The starting design was a nanobody, a single antibody domain of 118 residues, modelled against a DUF4031 domain-containing protein from Actinomycetes. Computation supplied every structure and every shift in binding described here, and no experiment checked them. Residues are numbered sequentially along each chain, not by an antibody scheme.

Target: MTLYIDPPNWPGHGRMWSHLVSDVSFEELHAGAAAIGCPPRAFDGDHYDIPAERYADAVAAGAVEVGSKELVQRLTAAGLRRPKGRPRA

Starting nanobody: QVQLVESGGGLVQAGGSLRLSCVVSGSNFDIDANGWYRQAPGKQRELVAAISPSGVPLYVDSVKGRFTISKDNAKKTVYLQMNSLKPEDTADYFCNLVPNDDYYDEVWGQGTQVTVSS

The nanobody used all three binding loops and part of its framework. In CDR3, Y103 and Y104 lay against a patch formed by the target's W17, P39, A42, D49 and P51, while D102 and E106 made salt bridges to the target's R41 and R15. Framework Y37 and CDR3's N96 hydrogen-bonded to the target's E53, and CDR2 reached the helix carrying the target's Y55, A56 and D57. Each mutant was built on the best design so far, called the reference, and compared with it.

The first mutant, I31->W with D102->N, was predicted to weaken binding sharply. In CDR1, W31 kept the backbone hydrogen bond to the target's R54. N102 traded the salt bridge with the target's R41 for a neutral hydrogen bond, and Y104 slipped off the target's A42. Either the added bulk or the missing charge could have been responsible.

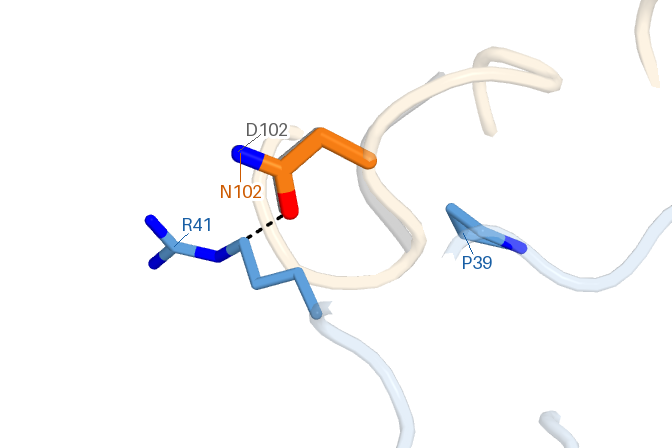
D102->N near the target's P39 and R41, with the old side chain in gray, the new one in orange and target residues in blue. Here and below, any dashes link polar atoms that lie close in one sampled model; some don't hold up in repeat predictions, and the text doesn't count them.

With L58->Y and Y103->G, predicted affinity fell steeply. In CDR2, Y58 rested on the target's P8 and Y55 just as leucine had. Glycine, however, gave up Y103's broad packing and its backbone hydrogen bond to the target's R15, and Y104 lost its bond to the target's D49. The missing ring seemed the likelier cause.

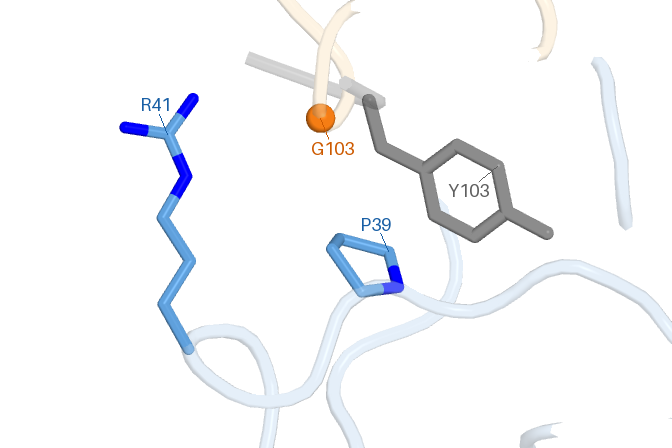
Y103->G beside the target's P39 and R41, with the old binder laid onto the new pose.

Y103->L together with Y104->V was expected to hurt badly. L103 reached toward the target's G37 and C38, and V104 took over some of the packing on the target's W17 and P39, but neither touched its D49. Smaller aliphatic side chains probably filled this patch less well than the rings.

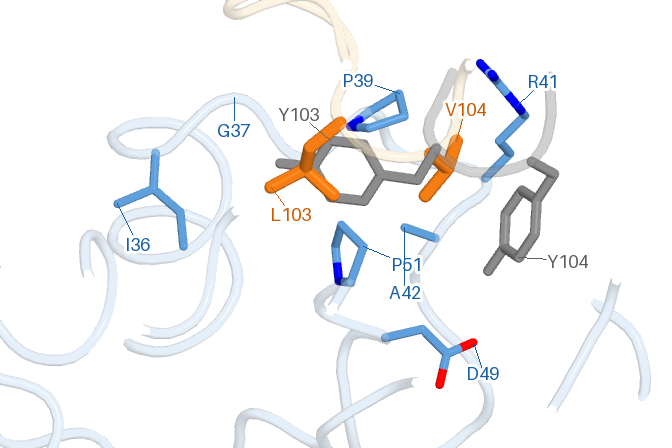
Y103->L and Y104->V among the target's G37, P39, A42, D49 and P51.

N100->P and E106->V, both in CDR3, were predicted to strengthen binding. Position 100 only grazed the target before and after, and V106 still leaned on the target's R15 without the salt bridge. The contacts offered no explanation, though proline may have stiffened the loop in a useful shape. This mutant became the reference.

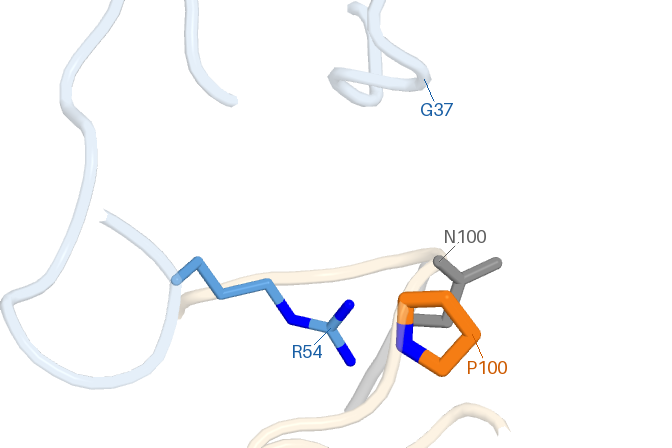
N100->P near the target's G37 and R54.

After S54->D and N96->S, predicted affinity dropped a long way. S96 still hydrogen-bonded to the target's E53, but binder D54 lost serine's bond to the target's D57, plausibly because two carboxylates repel. L58 and Y103 also shed some packing.

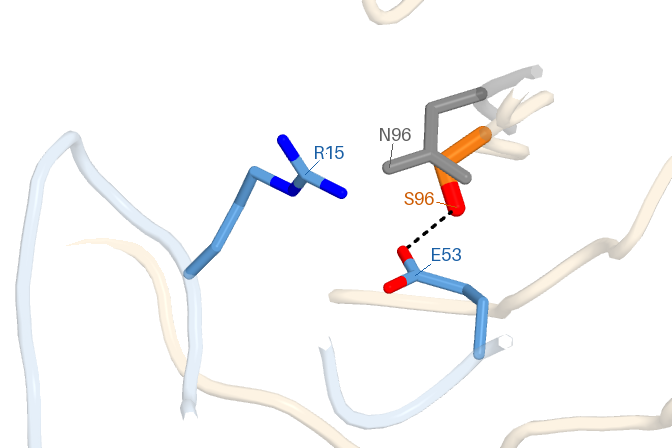
N96->S beside the target's R15 and E53.

Pairing I51->S with S54->D was also expected to hurt greatly, and no reliable pose emerged. The binder's I51 had hardly touched the target and may have supported CDR2 from within, while the aspartate again risked repulsion from the target's D57.

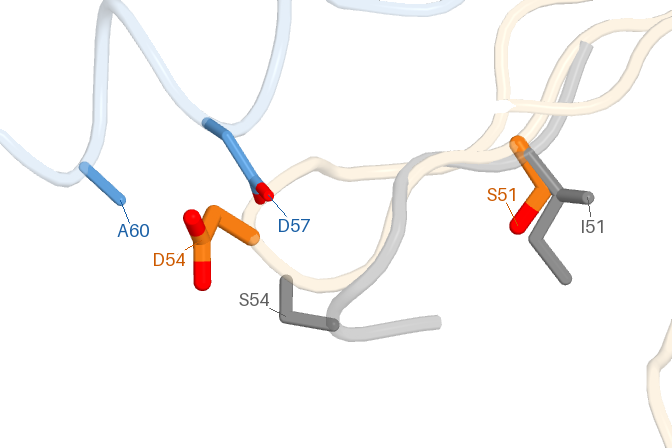
S54->D and I51->S with the target's D57 and A60, the mutant laid onto the earlier pose.

A50->L with Y103->D was predicted to weaken binding severely, leaving the model unsure where the nanobody sat. The binder's A50 had fitted against the target's E53, where leucine may have been too large. Aspartate at 103 offered a charge to a largely nonpolar patch.

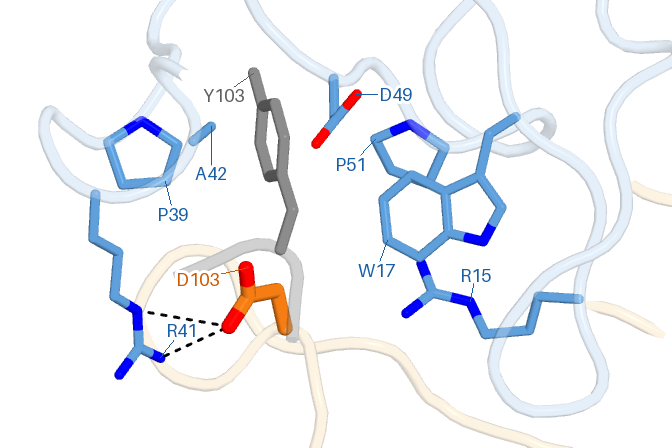
Y103->D with the target's R15, W17, P39, A42, D49 and P51.

For A50->V and D102->W, predicted affinity fell. V50 packed on the target's A52 and E53, while Y37 lost its packing on the latter. W102 left the target's R41 and spread over the patch Y103 had held, taking over the backbone bond to the target's R15. Its extensive contacts appeared to come partly at its neighbour's expense.

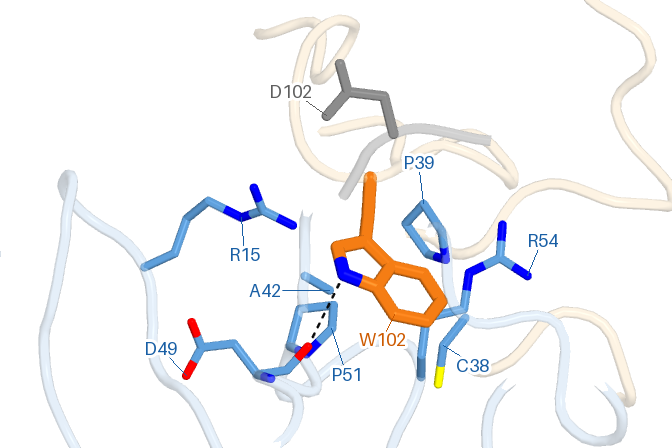
D102->W among the target's R15, C38, P39, A42, P51 and R54.

I31->T and S52->A were expected to help. T31 preserved the backbone bond to the target's R54. Binder A52 gave up a hydrogen bond to the target's D57 but stayed packed against it, and binder S54 added a backbone bond to that aspartate. Y103 also reached the target's C38. CDR2 may have settled more snugly, although neither substitution was tested alone. Both were carried forward in the new reference.

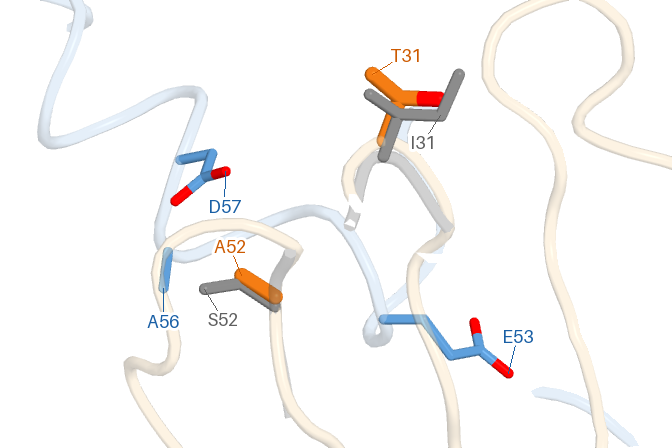
S52->A and I31->T with the target's E53, A56 and D57.

D102->N with V106->T left predicted affinity essentially unchanged, so the reference stood. N102 lay against the target's R41 without a salt bridge, and T106 packed on the target's R15 as valine had. The charge at 102 looked dispensable, which shifted suspicion for the first mutant's result toward W31.

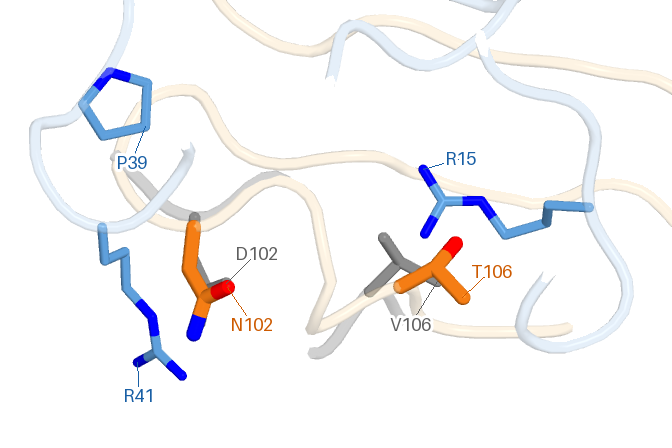
D102->N and V106->T near the target's R15, P39 and R41.

V98->L and Y103->F looked conservative, and were predicted to weaken binding greatly. F103 kept all of tyrosine's contacts. L98, though, lost valine's packing on the target's E53 and its backbone bond to the target's R54, and the backbone bonds from the binder's T31 and S54 went too. The longer side chain may have pried the surfaces apart, though a role for the missing hydroxyl could not be excluded.

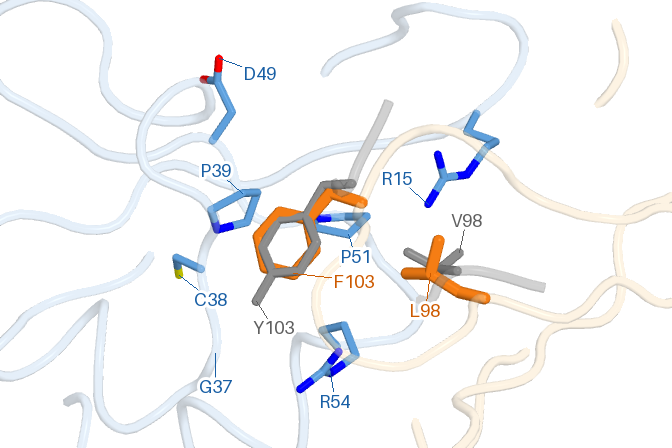
Y103->F and V98->L with the target's R15, C38, P39, P51 and R54.

The combination of Y103->I and D105->W was expected to hurt. I103 held the backbone bond to the target's R15 but no longer covered its W17, P39 or A42, and Y104 lost its bond to the target's D49. W105 merely brushed the target, so its bulk apparently offered little in return.

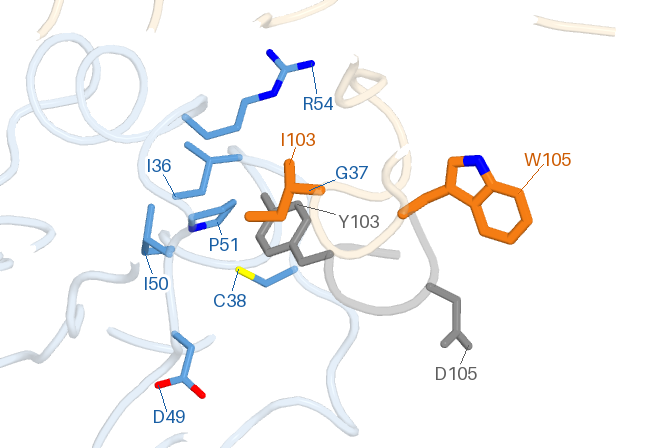
Y103->I and D105->W with the target's G37, C38, D49, P51 and R54.

With G35->L and D102->S, predicted affinity collapsed and the pose became uncertain. G35, at the end of CDR1, had sat just off the target's E53. Since the charge at 102 had already seemed expendable, crowding by leucine was the more plausible problem.

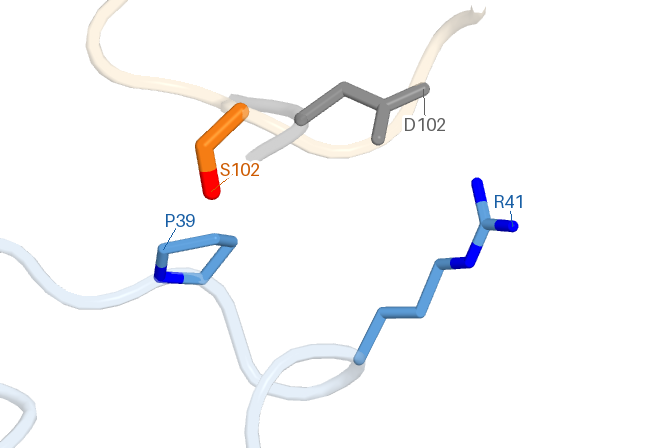
D102->S near the target's P39 and R41, the mutant laid onto the earlier pose.

A33->Y plus V98->K was predicted to weaken binding drastically, with no dependable complex to inspect. Both original residues had nestled against the target's E53 and R54. Lysine might seem a natural partner for the glutamate, but there was probably too little room for these larger side chains, and the arginine stood next door.

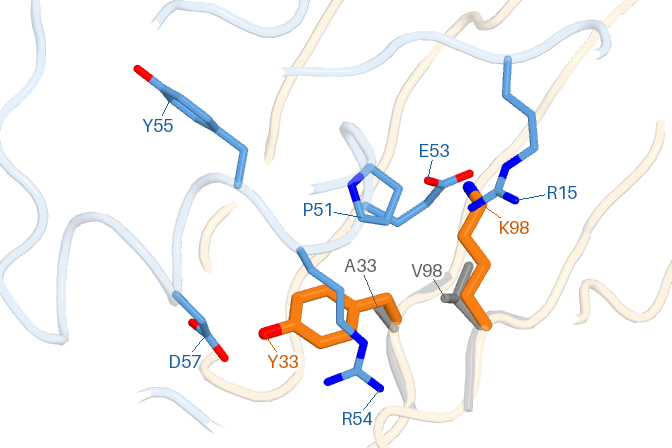
V98->K and A33->Y with the target's R15, E53, R54 and D57, the mutant laid onto the earlier pose.

The next mutant combined N34->L, A52->K, V98->M and D102->Y, and was expected to hurt heavily. Its placement could not be trusted, and blame could not be divided. N34 had been marginal to the interface, but K52 and M98 put long side chains where short ones had met the target's D57 and E53.

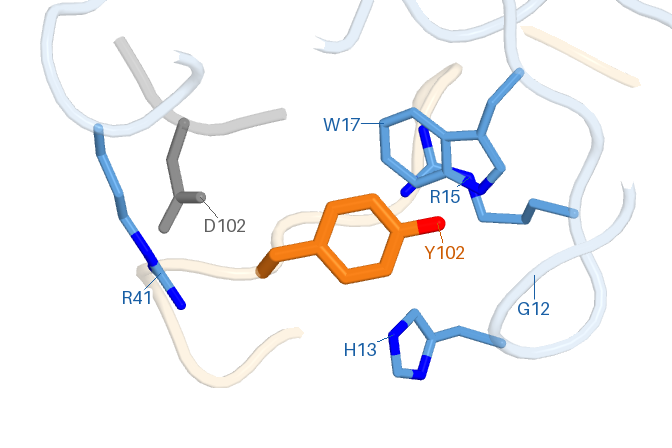
D102->Y with the target's H13, R15, W17 and R41, the mutant laid onto the earlier pose.

With V56->I, L58->Y, D102->N and Y104->W, predicted affinity rose. I56 stayed on the target's A56, Y58 on its P8 and Y55, and N102 against its R41. W104 exchanged the hydrogen bond to the target's D49 for packing, kept hold of the target's W17, R41 and A42, and extended to its H13. The wider ring was a plausible source of the gain, though it was not isolated. All four substitutions entered the reference.

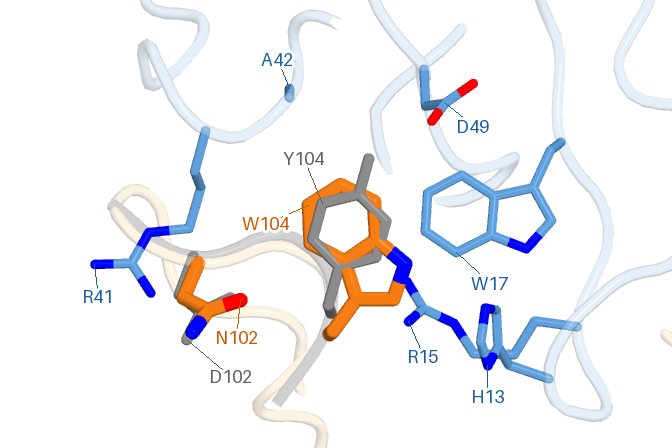
Y104->W and D102->N among the target's H13, W17, R41, A42 and D49.

D32->Y, S54->N, Y58->F and D101->N were together predicted to weaken binding. F58 packed as tyrosine had, and positions 32 and 101 made little or no contact. Binder N54 kept a side-chain bond to the target's D57 but lost the backbone one, while T31 and V98 lost theirs to the target's R54. That suggested a looser fit along the helix.

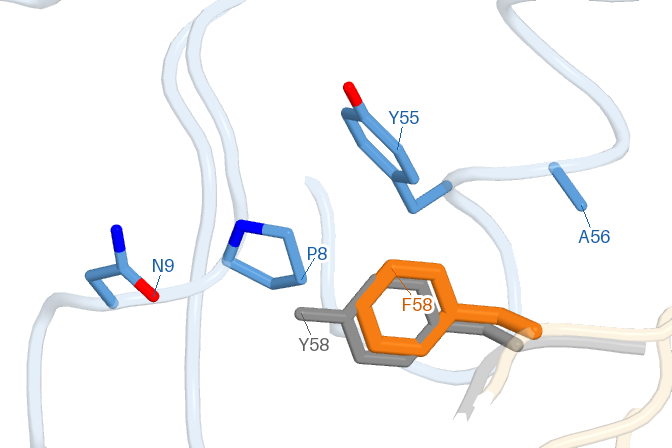
Y58->F beside the target's P8, N9, Y55 and A56.

Under I56->Q and N96->Y, predicted affinity fell sharply. Q56 largely let go of the target's A56, a surface better suited to a nonpolar partner. Y96 still bonded to the target's E53, but Y37 lost both its bond and its packing there, as if the new ring had displaced it.

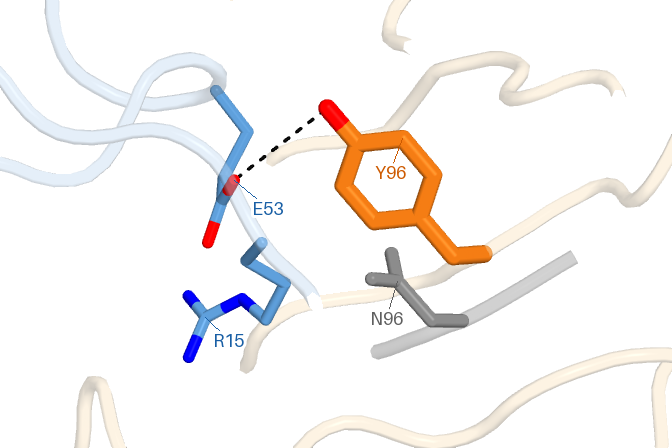
N96->Y beside the target's R15 and E53.

A33->R, G35->N, P99->E and Y103->D were expected to hurt severely, and gave no credible pose. The first two enlarged small residues facing the target's E53, E99 replaced a proline near the target's R54, and D103 removed the central ring. Any of them could have disturbed the fit.

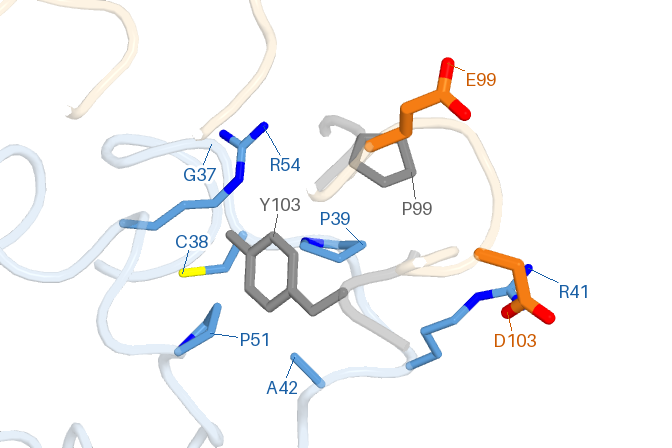
Y103->D and P99->E with the target's P39, R41, A42, P51 and R54, the mutant laid onto the earlier pose.

The best design overall carried I31->T, S52->A, V56->I, L58->Y, N100->P, D102->N, Y104->W and E106->V. Its interface was modelled with confidence, and it was predicted to bind far more strongly than the start.

Final nanobody: QVQLVESGGGLVQAGGSLRLSCVVSGSNFDTDANGWYRQAPGKQRELVAAIAPSGIPYYVDSVKGRFTISKDNAKKTVYLQMNSLKPEDTADYFCNLVPPDNYWDVVWGQGTQVTVSS

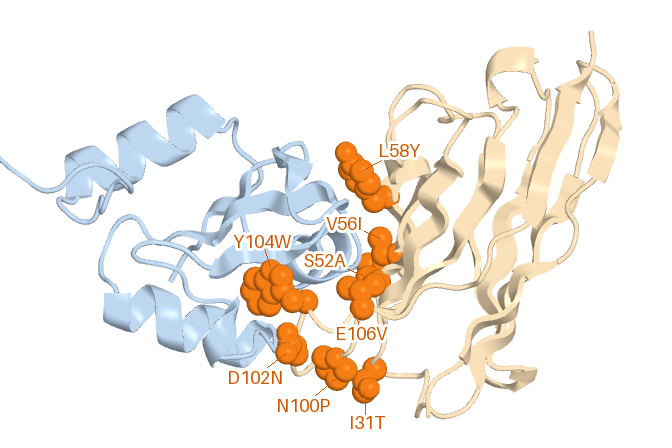
The final complex, with the target in pale blue, the binder in pale orange and side chains that differ from the start as orange spheres.

Substitutions always came in groups, so lessons about single positions remain inferences. The predictions favored large aromatic side chains at binder positions 103 and 104, covering the target's patch from H13 and W17 across to P39, A42 and P51. Tryptophan served well at 104, and every mutant that replaced Y103 fared worse.

Around the target's E53 and R54, they favored a close fit: small residues at binder positions 33, 35 and 50, valine at 98, hydrogen bonds from Y37 and N96, and backbone bonds from T31 and V98. In CDR2, they favored alanine at 52 and serine at 54 against the target's D57, a branched nonpolar residue at 56 on its A56, and leucine or tyrosine at 58 on its P8 and Y55. Neutral residues at 102 and 106 were enough beside the target's R41 and R15, as the final design kept neither starting salt bridge. The things to avoid were added bulk facing the target's E53, an acid beside its D57, and a small or charged residue at binder position 103.